# Reviewing a nanobody against a Bosea surface antigen domain

The target is a surface antigen domain-containing protein from Bosea, possibly one domain of a longer chain. The binder is a nanobody of 112 residues.

Target sequence: MPSRGSQKPSALSSLAAELGPEDLRRADGAMAVALDPQGNGASVSWDNPQSGSKGSFTPVGGPFLRSDEICRAFVAAVQTQTKPAKLQGMACRPSGGEWAVKDVKPWKG

Starting nanobody sequence: EVQLVESGGGLVQAGGSLRLSCVASGIDVEDYMLAWYRQPPGNERDWVATILADITNYADSVKGRFTVSRDNAKNTLYLQMNSLEPEDTATYYCWDVLDDIWGQGTLVTVSS

Residue numbers count along each chain as shown, not by an antibody numbering scheme.

## The site

The nanobody sits on a strand-rich face of the target. Apolar residues V60, A73, V75 and M90 offer surface for packing, Q88 offers its backbone, and D103 and K105 bring charge. In the starting design, binder D31 makes a backbone hydrogen bond to Q88, M33 packs on V60, A73, Q88 and G89, and W47 packs on G61 and G62. I55 covers F64, R66 and M90, while V97 rests on V60 and V75.

Structures and binding effects here are all computed, not measured, and may be mistaken. Each trial mutates the best design so far, and its mutations are carried forward only if the result is predicted to bind better.

## Trial 1: L52M and I55W

L52M with I55W is a predicted gain for binding, and both are carried forward. In CDR2, M52 keeps the contacts of L52 with Q88, G89 and D103 and adds K105. W55 keeps F64, R66 and M90 and extends to C92 and K102. The larger tryptophan side chain probably covers more of the target, but the trial does not separate the two mutations.

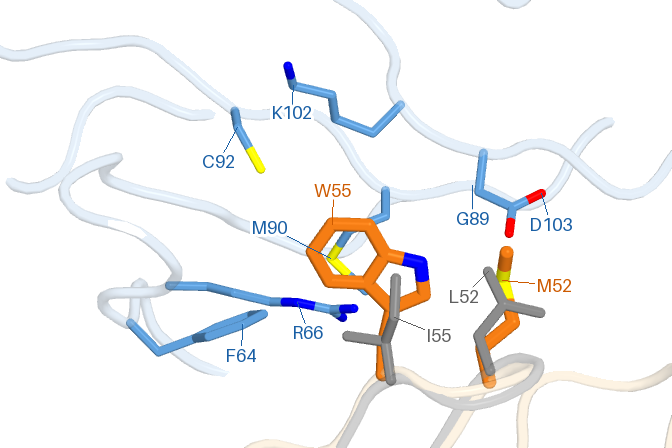
Close-up of I55W and L52M near target residues F64, M90, K102 and D103, with the old side chains gray, the new ones orange and the target blue. Each close-up shows one of several predicted models, with close polar atoms joined by dashes; some don't hold up in repeat predictions, and the text doesn't count them.

## Trial 2: D31H and L98R

Our model suggests that D31H with L98R severely hinders recognition of the target, so neither is kept. Before the change, D31 in CDR1 holds Q88 through its backbone and forms a salt bridge with K105, while L98 in CDR3 packs on K86, L87, Q88 and W107. Afterward the model finds no binding pose it can trust. Histidine is bulkier than aspartate and can carry positive charge, which may suit K105 poorly.

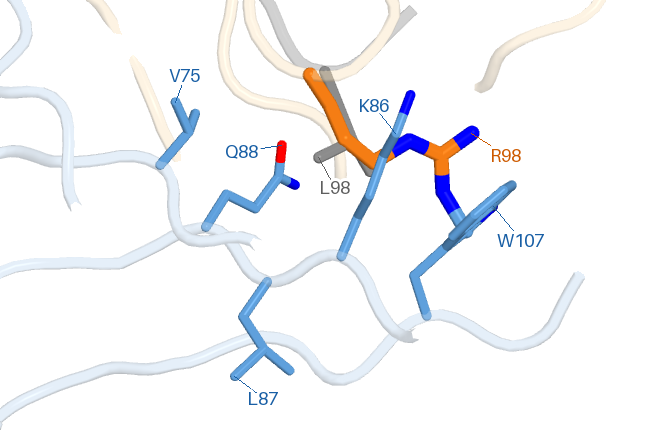
Close-up of L98R near target residues K86, L87, Q88 and W107.

## Trial 3: W55F and V97H

Scored the W55F and V97H variant; predicted verdict strongly detrimental. The best design so far stands. W55 had packed on F64, R66, M90, C92 and K102, and V97 on V60; with both changed, no reliable pose emerges. Polar histidine may be a poor replacement for valine beside apolar V60, though W55F could also contribute.

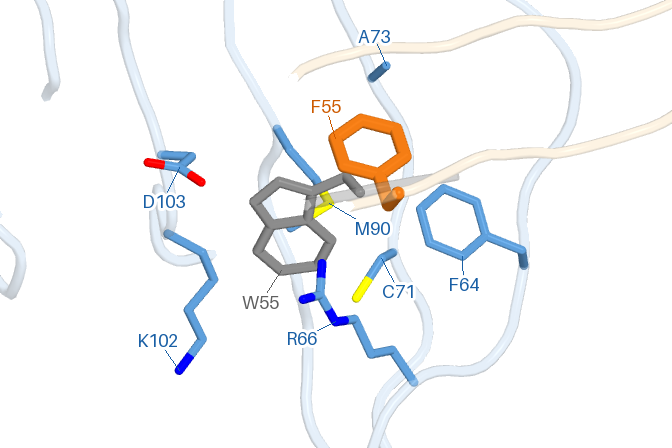
Close-up of W55F near target residues F64, R66, M90 and K102.

## Trial 4: A53M and W55F

A53M with W55F is predicted to render the binder less potent at binding the target, and is set aside. F55 keeps F64 and M90 and gains A73, but gives up R66, C92 and K102. M53 packs on D103, where A53 made only marginal contact. An apolar methionine may gain little from a charged neighbor, but the two mutations remain entangled.

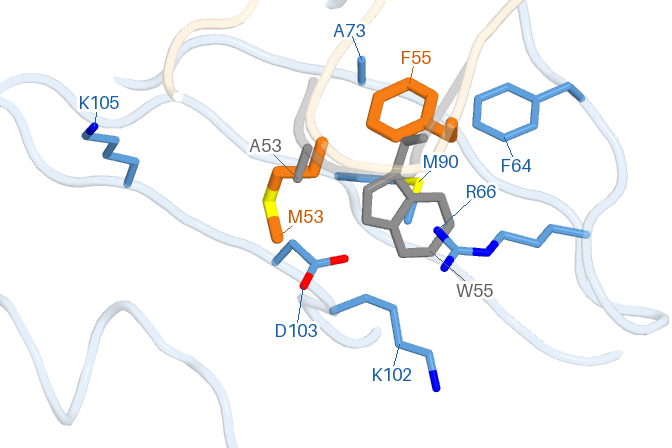
Close-up of W55F and A53M near target residues F64, A73, M90 and D103.

## Trial 5: L34T and L98R

L34T with L98R is a predicted gain for binding, and both join the best design so far. Position 34 has no steady target contact before or after. R98 gives up K86, L87 and Q88 but keeps W107, whose aromatic ring may suit arginine's positive charge. Elsewhere, D31 gains a salt bridge with K108 and the Y32 side chain a hydrogen bond to that residue's backbone. N57 loses its hydrogen bond to G62, and V97 its packing on V60.

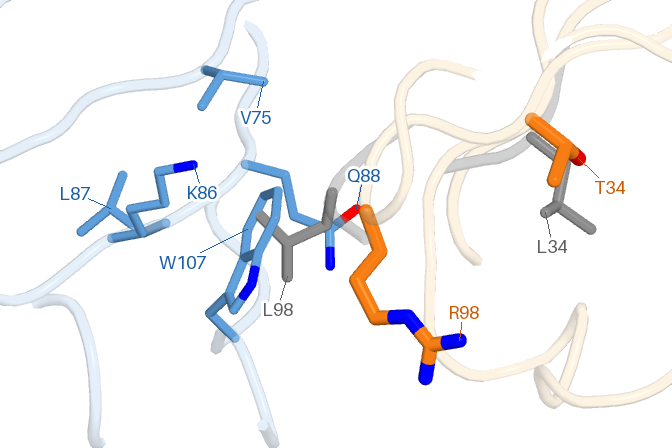
Close-up of L98R and L34T near target residues K86, L87, Q88 and W107.

## Trial 6: Y32S and D54N

Our model suggests that Y32S with D54N severely hinders recognition of the target; neither is kept. Y32 had packed on W107, with side-chain hydrogen bonds to the backbone of K108 and G109. S32 retains only a marginal contact with Q88, plausibly because it has no aromatic ring to offer W107. N54 comes only marginally near D103, where D54 had no steady contact. The pair was not separated.

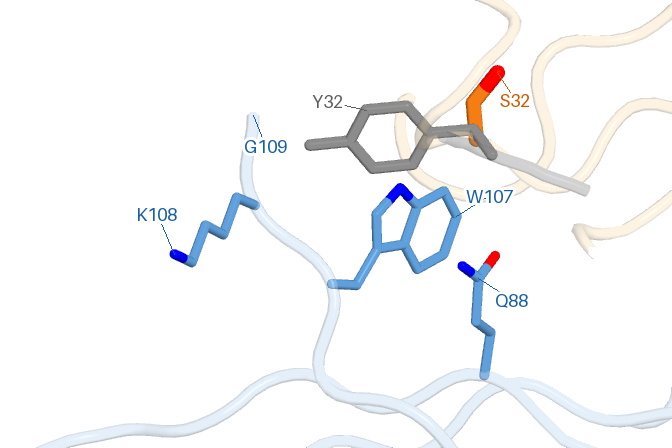
Close-up of Y32S near target residues Q88, W107, K108 and G109.

## Trial 7: D31T and V97I

Scored the D31T and V97I variant; predicted verdict strongly detrimental. The best design so far is unchanged. T31 keeps the backbone hydrogen bond to Q88 but loses the salt bridge with K108. I97 retains W107 and adds V75 and Q88, so it touches more of the target than valine did. The contacts do not clearly explain so large a predicted loss.

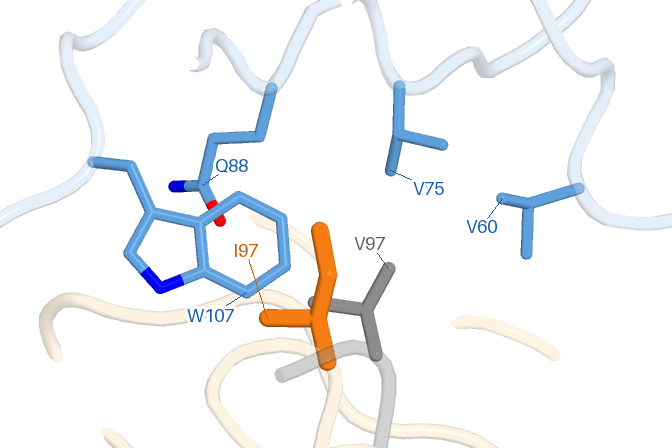
Close-up of V97I near target residues V60, V75, Q88 and W107.

## Trial 8: E30D and W95Y

E30D with W95Y is predicted to render the binder less potent at binding the target, and is not carried forward. W95 in CDR3 packs on V60; Y95 has no steady contact, perhaps because tyrosine is smaller. E30 had only a marginal contact with K105, which D30 loses. V97 picks up V60, but W55 lets go of K102 and M52 of K105. The pairing leaves the cause open.

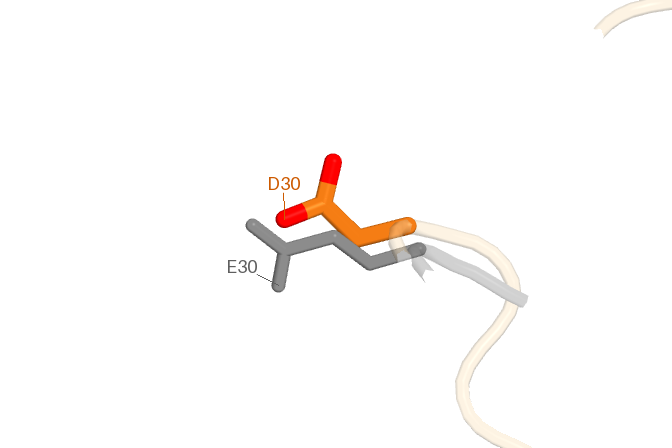
Close-up of E30D, with no target residue near enough to be drawn.

## Trial 9: E30R and W55Q

E30R with W55Q is predicted to be binding-neutral, so the best design so far stays as it was. R30 makes a backbone hydrogen bond to K105. Q55 keeps M90 and hydrogen-bonds to R66, but loses the packing W55 had on K102 and D103. The new polar contacts may offset the lost packing.

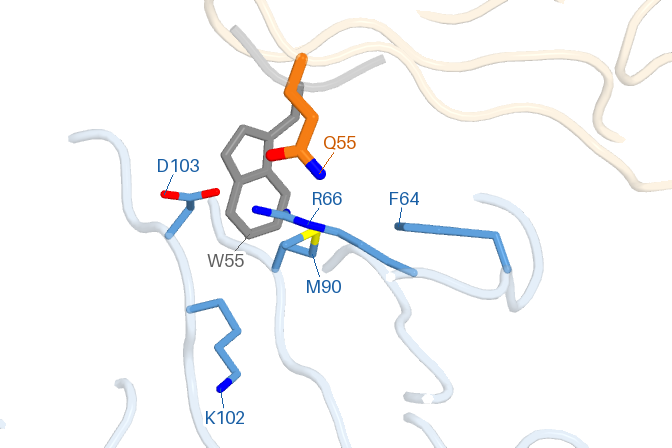
Close-up of W55Q near target residues R66, M90, K102 and D103.

## Trial 10: Y32T and V97Y

Our model suggests that Y32T with V97Y severely hinders recognition of the target, and both are dropped. Y32 and V97 had each packed on W107, and Y32 also bonded to the backbone of K108 and G109. The variant yields no dependable pose. Threonine lacks the aromatic ring that tyrosine offers W107, a possible reason, but V97Y may matter as well.

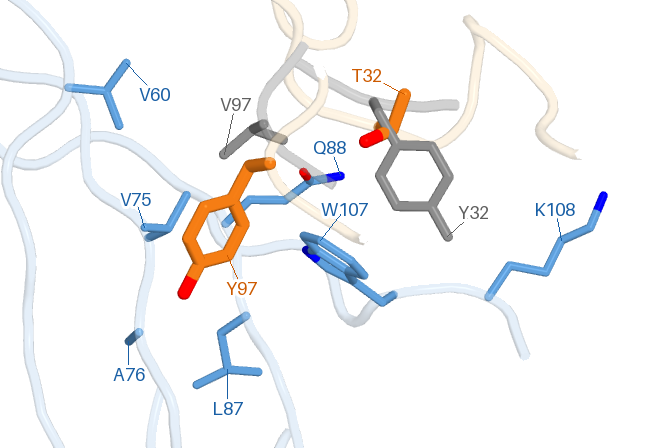
Close-up of V97Y and Y32T near target residues V60, V75, Q88 and W107.

## Trial 11: M33P, D54N, W55F and T56E

Scored the M33P, D54N, W55F and T56E variant; predicted verdict beneficial. All four are carried forward. The pose shifts: P33 packs on V75, Q88 and W107, and F55 on A73, G89, M90 and D103. The T50 side chain gains a hydrogen bond to the backbone of V60, and D31 pairs with K105 instead of K108. In exchange, M33's backbone bond to Q88 and T56's to R66 disappear. F55 still offers an aromatic surface to apolar M90, which may help, but no single mutation can claim the gain.

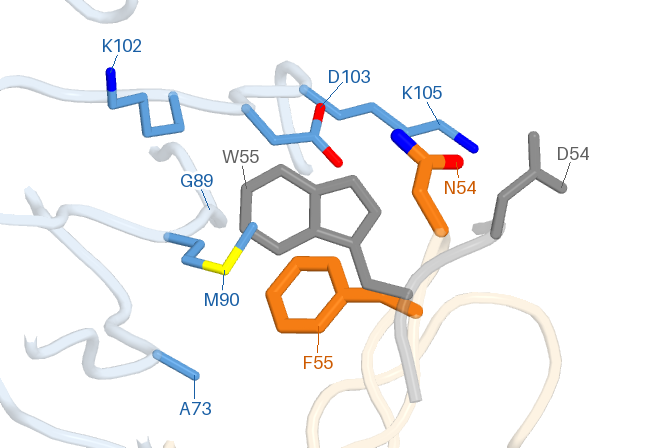
Close-up of W55F and D54N near target residues A73, G89, M90 and D103.

## Trial 12: D31E, M52L, A53M and N57L

The D31E, M52L, A53M and N57L set is predicted to render the binder less potent at binding the target, and is not kept. E31 loses both the backbone bond to Q88 and the salt bridge with K105. Glutamate has the same charge as aspartate but is longer, so fit may be the problem. L52 loses A73 and gains G89; M53 packs more widely but loses A53's backbone bond to Q88. L57 still packs on F64. The blame cannot be divided.

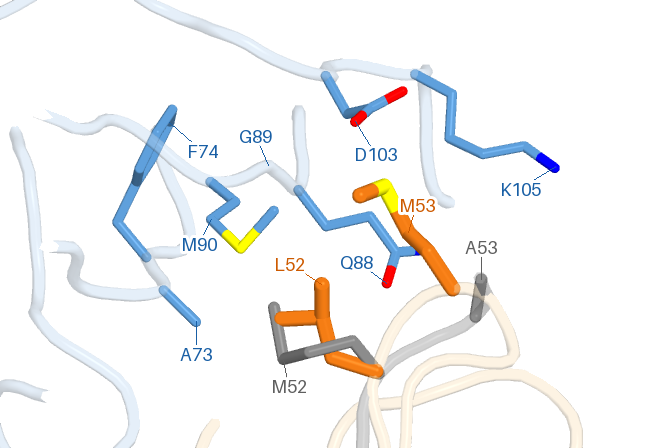
Close-up of M52L and A53M near target residues A73, Q88, D103 and K105.

## Trial 13: Y32F, T50E, M52F and N54P

The Y32F, T50E, M52F and N54P set is a large predicted loss for binding, and the best design so far stands. The pose is different. F32 gains V60, V75 and Q88 alongside W107, while F52 trades V60 and A73 for G89, D103 and K105. P54 has no steady contact. E50 forms a salt bridge with R66 but gives up T50's bond to V60 and places negative charge near D103, where repulsion may cost binding.

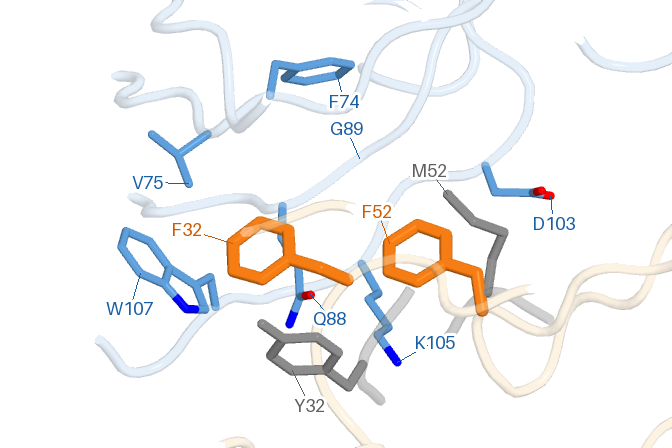
Close-up of M52F and Y32F near target residues V75, Q88, D103 and W107, with the old binder laid onto the new pose.

## Trial 14: F55I and W95R

Our model suggests that F55I with W95R severely hinders recognition of the target; neither is retained. F55 had packed on A73, G89, M90 and D103, and W95 on V60. The model cannot place the variant with confidence. Charged arginine is a doubtful substitute for tryptophan against apolar V60, though losing the ring at 55 may also count.

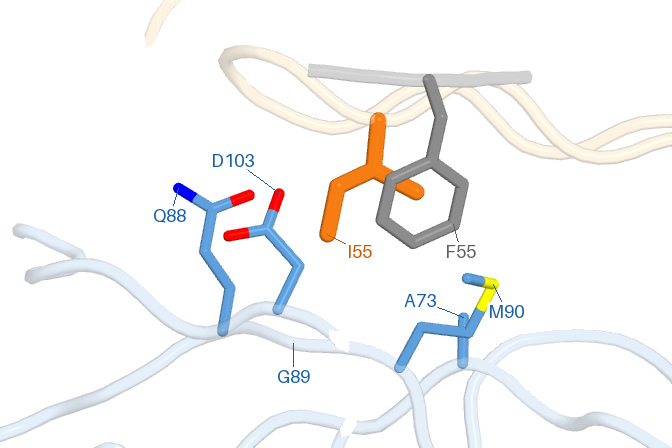
Close-up of F55I near target residues A73, G89, M90 and D103.

## Trial 15: Y58V and V97H

Scored the Y58V and V97H variant; predicted verdict strongly detrimental. Both are discarded. Position 58 has only a marginal contact with F64 either way. H97 keeps V60 and V75, loses T58 and gains W107, while D31 switches its salt bridge from K105 to K108. Polar histidine may be unwelcome between those two valines, but Y58V is not excluded as a cause.

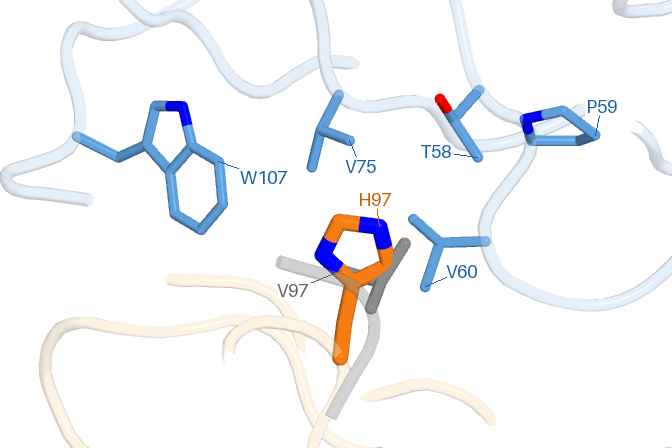
Close-up of V97H near target residues T58, V60, V75 and W107.

## Trial 16: D31N and F55Y

D31N with F55Y is predicted to render the binder neither more nor less potent at binding the target, so it is not carried forward. N31 keeps the backbone bond to Q88 but loses the salt bridge with K105. Y55 keeps M90 and D103, drops A73 and G89, and gains a side-chain hydrogen bond to the backbone of M90. That new bond may offset what is lost.

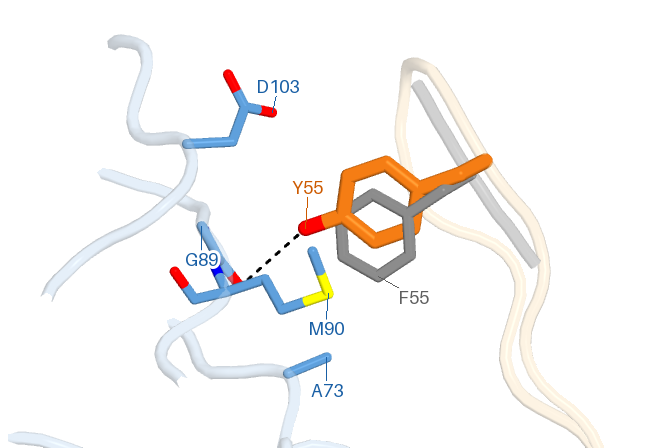
Close-up of F55Y near target residues A73, G89, M90 and D103.

## The final design

The overall best is the design from trial 11, predicted to bind far better than the start. It differs by M33P, L34T, L52M, D54N, I55F, T56E and L98R.

Final nanobody sequence: EVQLVESGGGLVQAGGSLRLSCVASGIDVEDYPTAWYRQPPGNERDWVATIMANFENYADSVKGRFTVSRDNAKNTLYLQMNSLEPEDTATYYCWDVRDDIWGQGTLVTVSS

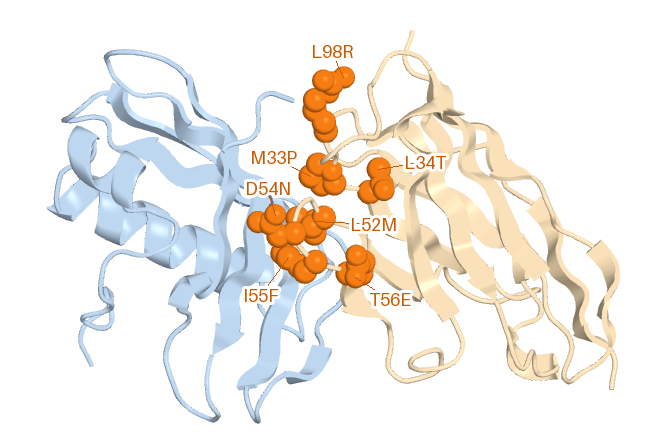
The whole final complex, with the target pale blue, the binder pale orange and the side chains that differ from the start shown as orange spheres.

## What this target wants from a binder

The predictions favor an apolar and aromatic core with selective polar contacts around it. Nearly every trial combined mutations, so these lessons are leanings.

In CDR3, keep V97 and W95. Isoleucine, histidine and tyrosine at 97 all appear in strongly losing variants, as does arginine at 95; tyrosine at 95 appears in a milder loss. Both positions meet V60, so polar or charged replacements look risky there. Arginine at 98 can work beside W107, although it also appears in one failed pair.

In CDR1, keep Y32 for W107: serine, threonine and phenylalanine all accompany large predicted losses. At 31, aspartate or asparagine is favored, since both keep the backbone bond to Q88. The salt bridge there may be dispensable; histidine, threonine and glutamate all appear in losing sets. Proline at 33 belongs to a gaining set but is untested alone.

In CDR2, position 55 favors an aromatic side chain over M90. Phenylalanine sits in the best design, tyrosine looks equivalent there, and glutamine was tolerated in an earlier background. Methionine suits 52, while leucine and phenylalanine there appear only in losing sets. Keep 53 small, as methionine accompanies two losses. Keep T50 for its bond to V60, and avoid adding negative charge near D103.